# Mutating a nanobody against an antibiotic biosynthesis monooxygenase

The target was an antibiotic biosynthesis monooxygenase, and the binder was a nanobody. The site lay on target helices that mix charged side chains with nonpolar ones.

Target sequence: MFIVHVDFDVAPQDRPHALAVLRMEVEDVRALPGCRSFAPYPDPANPSRISIVHEWETTEAFAAYAASEAFARSGEELRPLMTAPPSSRRFDATLIEDRA

Starting nanobody: QVQLQESGGGLVQAGGSLRLSCAASGNIFRIYSMGWYRQAPGKEREFVAAINRKGRTEYADSVKGRFTISRDNAKNTVYLQMNSLKPEDTAVYYCASGAKKYWGQGTQVTVSS

Backbone model:
Amino acid sequence: MFIVHVDFDVAPQDRPHALAVLRMEVEDVRALPGCRSFAPYPDPANPSRISIVHEWETTEAFAAYAASEAFARSGEELRPLMTAPPSSRRFDATLIEDRA
Amino acid sequence: QVQLQESGGGLVQAGGSLRLSCAASGNIFRIYSMGWYRQAPGKEREFVAAINRKGRTEYADSVKGRFTISRDNAKNTVYLQMNSLKPEDTAVYYCASGAKKYWGQGTQVTVSS
């Protein structure tokens, strides 16, 4: 399983708009081949911070998303709002337990 | 040249309804998300609602359940149906697209108590 954490900052007054852009893409991204989850979150302790946690079956599935028009369009809409370049942390992970 | 034109503002009593319209050029309408923003006197412009090209919608918490954004692809038009209006909804409402790259001139909504 391939896990990606994206973090970036916006001005606090722009965060609702930035989250709306991301949330409107959630269903379409989750429908992409190999997407296991895609979830944008506001940071409750930092009013400027947005985090995106997403999980992919393979690195190839993530690479296809990163090359997609949906990714490019979201980037075009979000980039003018970012106050610094986003960070992206990527993990190769094995699911140990899925406790219900 | 991109052009966004708002209409439908006016004076309404609290509890009333209005529908705002935003006509957009076809290229902008098909490519970018469309949104509504508002600015009350002395305040910063704030997000109200957005709709993307596939019809997905998002709302500010302050308007959820009262406002509905929709689109008519045949007319290249986005609507904001505003129900249960409150005096705090009084503002100039702007249509915008493309991460706020394209803006209309605004339409005044005044909600009297």

Residues are numbered sequentially along each chain, with no antibody numbering scheme. Every structure and binding outcome here was computed, and nothing was measured.

In the starting model, the nanobody's CDR1 loop lay against target R73, E76 and E77, while CDR2 covered the stretch from target A20 to D28. CDR3 reached target D14, E77 and P80, and framework residues met target Q13, P16, H17 and A20.

Each mutant was built from, and compared with, the best design so far, called the baseline. Mutations always refer to the nanobody.

## N52S/K100R

In CDR2, N52 rested on target M24 and hydrogen-bonded to its backbone. In CDR3, K100 formed a salt bridge with target D14. The predicted effect of changing both was negative.

R100 kept the salt bridge and added contact with target H17. S52 still touched M24 but lacked the hydrogen bond. Serine's shorter reach is a plausible cause, although the mutations were not separated.

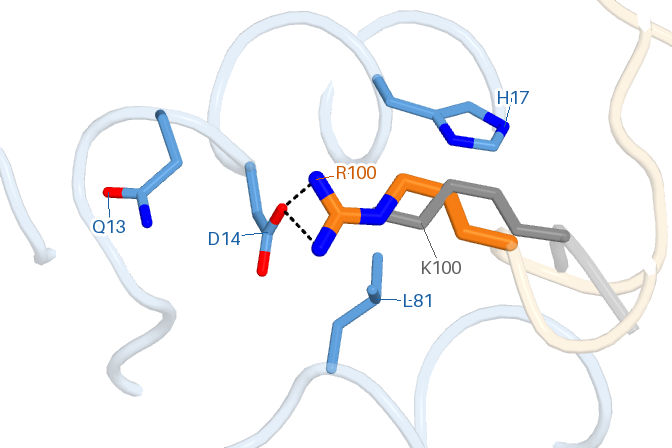
K100R near target D14 and H17, with the old side chain gray, the new one orange and target residues blue. The close-ups each come from a single predicted structure, whose polar contacts are dashed; the description keeps to bonds found in a majority of the models.

## A50G/R56A

Both of these CDR2 residues lay against target M24. R56 also packed against target E27 and formed salt bridges with E27 and D28. Predicted binding was much weaker for this mutant.

G50 only grazed M24, and A56 retained M24 contact alone. Trimming the side chains removed both nonpolar surface and charge pairing, and either loss could have mattered.

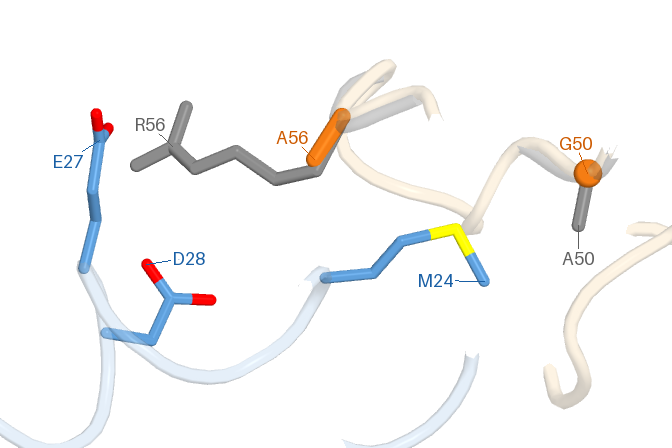
R56A and A50G beside target M24, E27 and D28.

## N52T

Here N52, with its hydrogen bond to the target M24 backbone, was changed alone. The mutant ranked far lower.

T52 touched M24 without that bond. Nanobody F47, A50 and R56 also lost packing against target A20, M24 and E27, respectively, while A99 and K100 picked up target L81. Branched threonine apparently could not replace the asparagine amide, and the interface shifted.

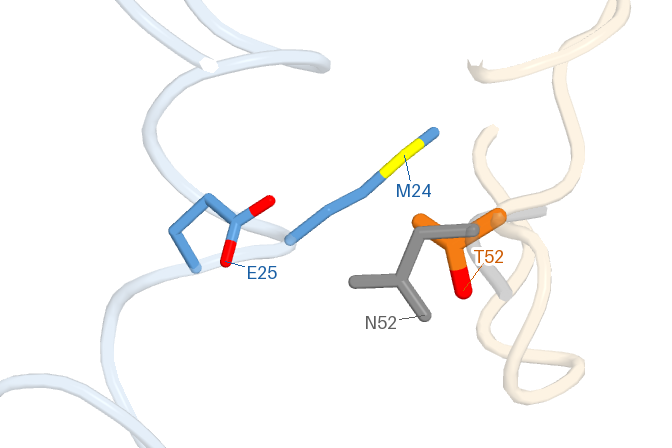
N52T beside target M24 and E25.

## N52G/A99W

This pair replaced N52, at target M24, and CDR3 residue A99, which sat against target E77 and P80. It was predicted to be very harmful.

The mutant had no reliable modelled placement, so its contacts could not be read. Losing the amide, crowding the helix with tryptophan, or both might be responsible.

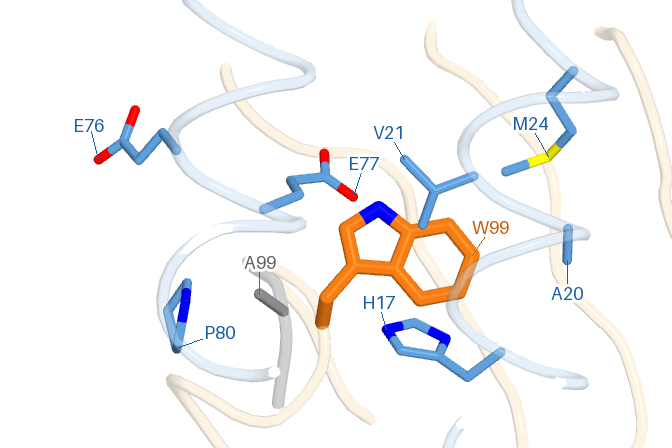
A99W near target E76, E77 and P80, with the mutant laid onto the baseline's pose.

## R56G

R56, which spanned target M24 and the acidic E27 and D28, lost its whole side chain. The predicted effect was strongly negative.

G56 hardly reached M24, and the salt bridges were gone. Arginine probably suits this spot because its hydrocarbon stem can lie on methionine while its positive tip meets the acids. Glycine may also have loosened the loop.

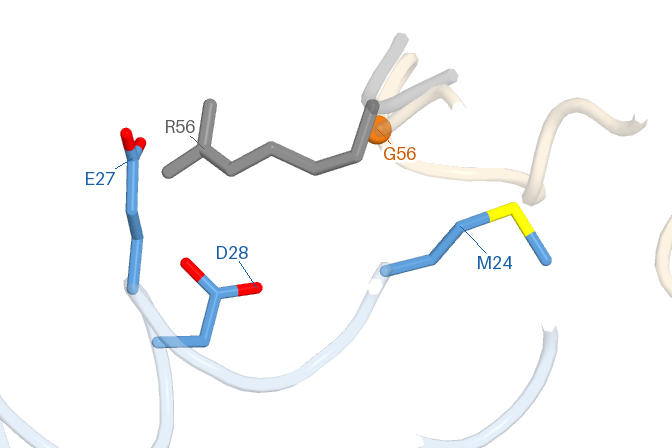
R56G with target M24, E27 and D28.

## G98L

G98 in CDR3 had no consistent contact with the target. With leucine there, predicted binding was stronger, and G98L joined the baseline.

L98 packed against target H17, V21 and E77, and its backbone hydrogen-bonded to H17. Nearby, nanobody K100 gained contact with target L81. Leucine likely filled unused space between the helices, burying nonpolar surface that glycine could not.

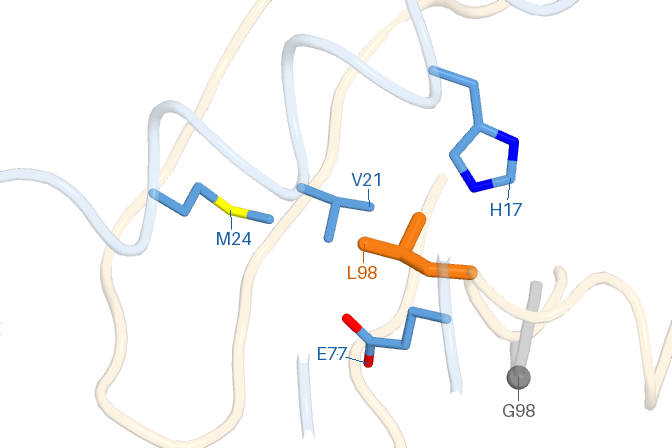
G98L among target H17, V21 and E77, with the old binder laid onto the new pose.

## R56E

This mutation reversed the charge of R56, the salt-bridge partner of target E27 and D28. It ranked far below the new baseline.

No dependable pose emerged. Repulsion between glutamate and the target's acids is a natural explanation, on top of losing the arginine's contacts.

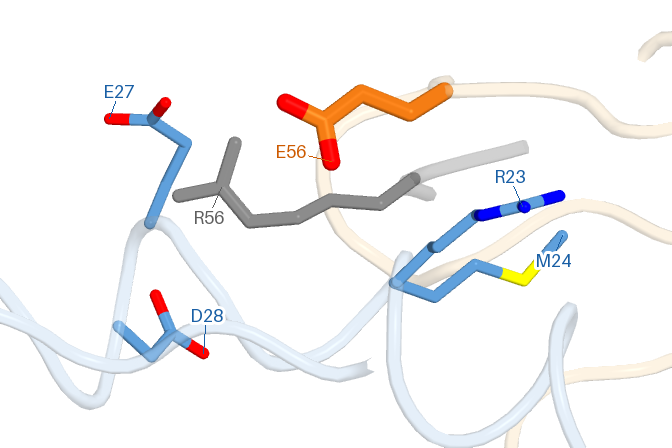
R56E near target M24, E27 and D28.

## Y32R/S33T/A99P

In the baseline, CDR1 residue Y32 had no lasting target contact. S33 hydrogen-bonded to target E77, with a backbone bond as well, and A99 also touched E77. The combination was predicted to be harmful.

R32 merely brushed E77, T33 preserved the hydrogen bonds, and P99 met E77 and P80. However, L98 lost its H17 hydrogen bond and E77 packing, and the salt bridge to target D14 passed from K100 to K101. Proline may have reshaped CDR3, though it was not tested alone.

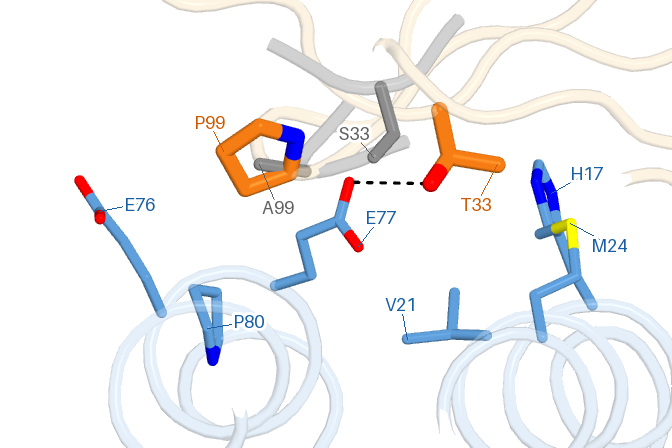
A99P and S33T near target E77 and P80.

## Y32Q/E58D/A99N

Y32 was not steadily engaged, E58 in CDR2 lay across target A20, R23 and M24, and A99 touched target E77. The predicted effect was positive, and all three mutations entered the baseline.

D58 formed a salt bridge with R23, Q32 met target R73, and N99 stayed against E77. Nanobody R53 lost its packing on R73 in this comparison. The shorter aspartate may have placed its charge better for R23, but the gain belongs to the group.

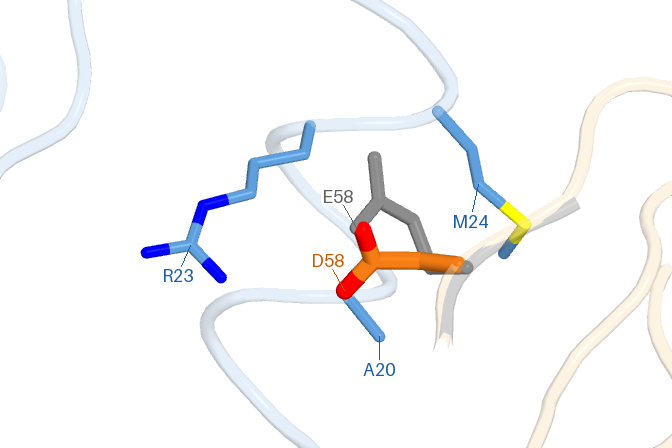
E58D beside target A20, R23 and M24.

## R56N

A neutral amide replaced R56, which still lay on target M24 and paired with E27 and D28. Predicted binding was weaker.

N56 kept M24 contact and hydrogen-bonded to its backbone and to D28, while L98 and N99 lost contact with target E77. The drop was smaller than with glycine or glutamate, albeit from a different baseline, suggesting that hydrogen bonds partly substitute for the salt bridges.

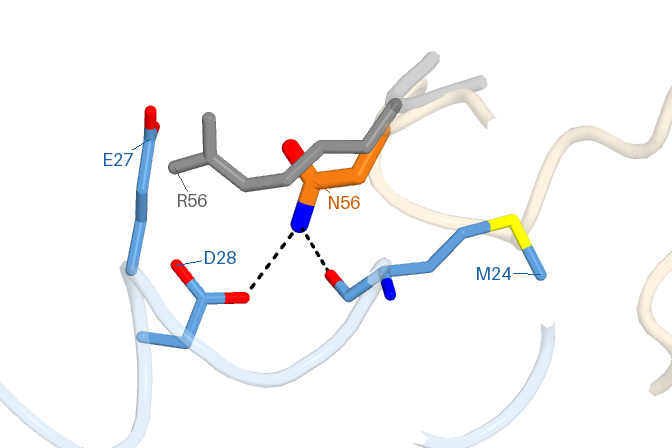
R56N with target M24, E27 and D28.

## R30S/K100L

R30 in CDR1 had no regular target partner. K100 paired with target D14 and touched H17 and L81. These mutations were predicted to be helpful, and both were carried forward.

S30 made no steady contact either, and L100 retained only H17. The contacts do not explain the gain, but the D14 salt bridge was evidently dispensable in this combination.

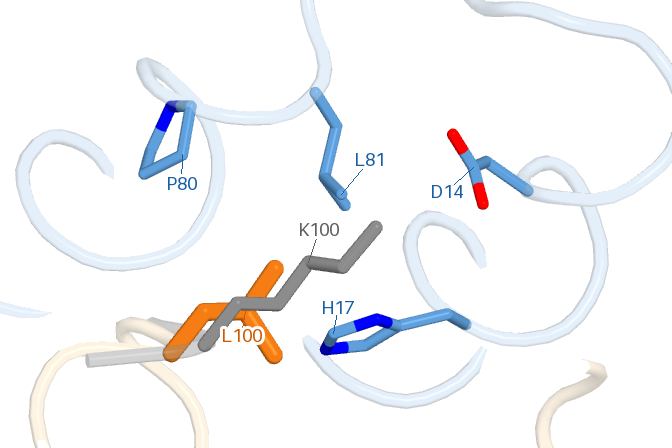
K100L near target D14, H17 and L81.

## T57I

T57 in CDR2 only skimmed target M24. Isoleucine was predicted to be harmless but no improvement, so the baseline stayed.

I57 remained just as marginal, and framework E44 lost a hydrogen bond to target Q13. A side chain so little involved probably had little to gain from becoming more hydrophobic.

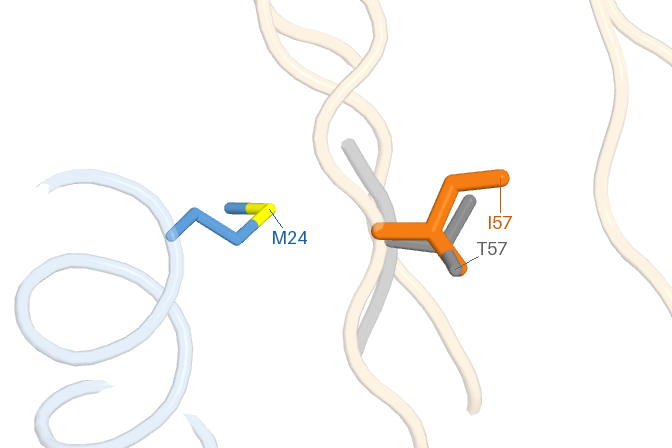
T57I near target M24.

## A50I/N52F

A50 and N52 both lay against target M24, with N52 bonded to its backbone. Enlarging them gave a mutant that ranked much lower.

The complex could not be placed with confidence. The larger side chains may have crowded M24, and phenylalanine cannot supply asparagine's hydrogen bond.

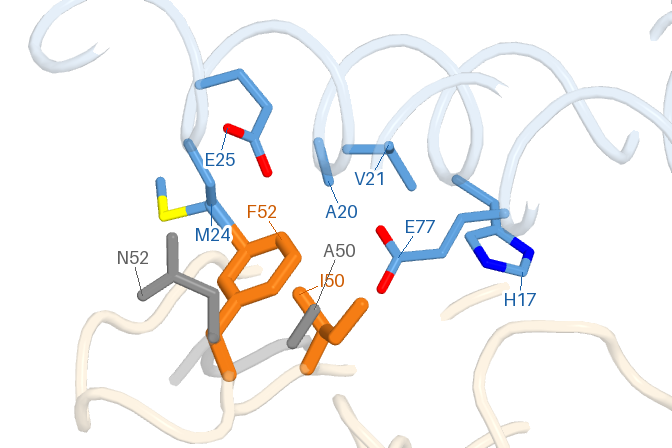
N52F and A50I around target V21, M24 and E25.

## R53S/L98G/N99V

R53 in CDR2 sat against the like-charged target R73. L98 touched target E77 and bonded through its backbone to H17, while N99 met E76 and E77, hydrogen-bonding to E76. Predicted binding was essentially unchanged, and the baseline was retained.

S53 largely withdrew from R73, but nanobody K54 moved against it and lost packing on D28. G98 kept the backbone bond, V99 touched E77, and N52 lost its bond to M24. Gains and losses may have cancelled, so neither L98 nor the N52 bond appeared essential in every context.

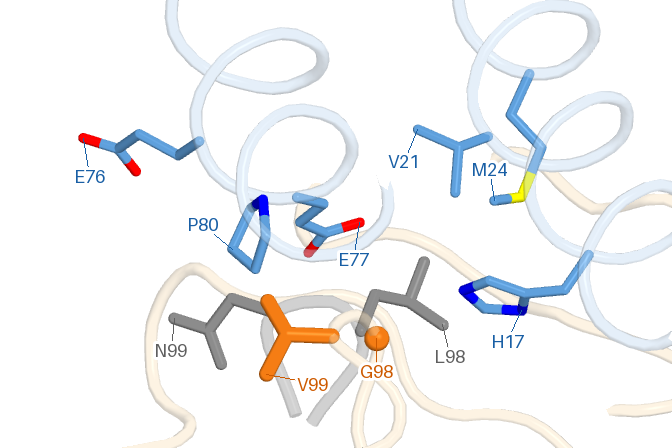
N99V and L98G near target H17, E76 and E77.

## I51F/L98N/L100Q

I51 in CDR2 had only glancing contact with target M24. L98 met target H17 and E77, and L100 rested on H17. The predicted effect was large and negative.

F51 stayed peripheral, N98 touched E77 but lost the H17 backbone bond, and Q100 hydrogen-bonded to H17 and reached L81. Burying polar amides in place of leucines may have been costly, or phenylalanine may have disturbed the nanobody's own packing.

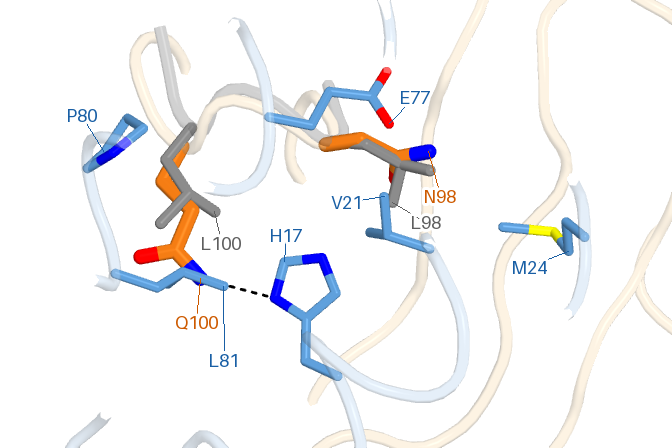
L100Q and L98N near target H17, E77 and L81.

## S33I/L100P

S33 now made only faint contact with target E77, and L100 lay on target H17. This mutant ranked lower than the baseline.

I33 reached target V21, M24 and E77, but P100 had no stable contact. Nanobody N52 and E44 lost their hydrogen bonds to M24 and Q13. Isoleucine might have displaced CDR2, or proline might have distorted CDR3.

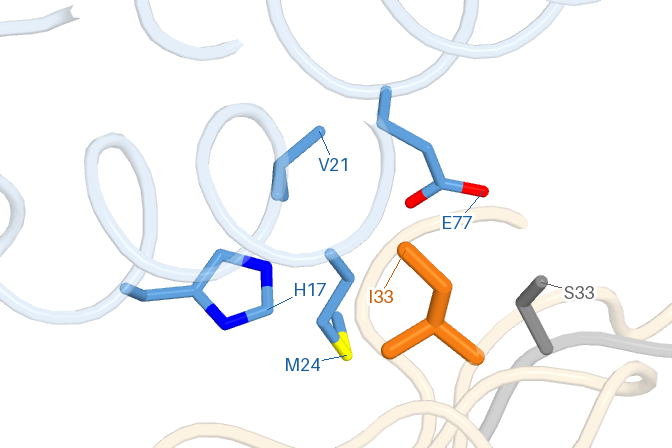
S33I among target V21, M24 and E77.

## The resulting design

The best design carried R30S/Y32Q/E58D/G98L/A99N/K100L. It ranked far above the starting nanobody, and its interface was predicted with confidence.

Final sequence: QVQLQESGGGLVQAGGSLRLSCAASGNIFSIQSMGWYRQAPGKEREFVAAINRKGRTDYADSVKGRFTISRDNAKNTVYLQMNSLKPEDTAVYYCASLNLKYWGQGTQVTVSS

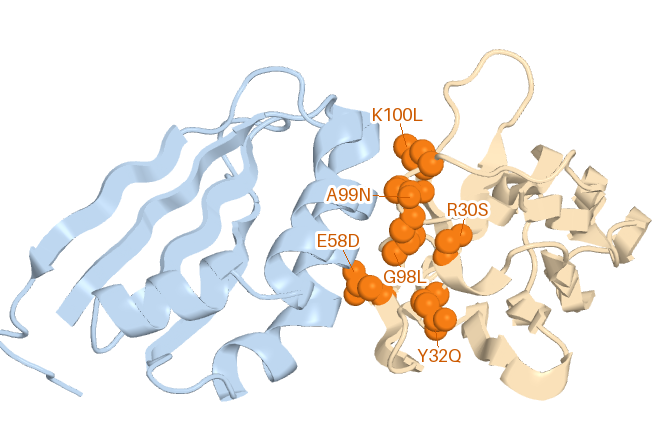
The whole final complex, with the target pale blue, the nanobody pale orange and side chains that differ from the start as orange spheres.

## What this target wants from a binder

The predictions favored keeping CDR2 fitted closely around target M24. That meant asparagine at nanobody position 52, able to reach the target backbone, and arginine at 56, facing target E27 and D28. Every replacement tried at either position ranked lower. Alanine at 50 is the cautious choice, although its alternatives appeared only in combinations. Nanobody K54 paired with target D28 and D58 with target R23, completing the charge pattern, but neither was tested alone.

Around target H17, the models favored nonpolar CDR3 side chains. Leucine at 98 helped on its own, though reverting it was tolerated alongside other changes. Leucine at 100 and asparagine at 99, which hydrogen-bonded to target E76, each arrived within a favorable group. Framework Y37, E44 and F47 covered target Q13, P16, H17 and A20 and were never varied.

The predictions argued most clearly against shortening R56, reversing its charge or replacing N52. More tentatively, they disfavored bulky residues at 50, proline at 99 or 100, and polar amides at 98 and 100 together.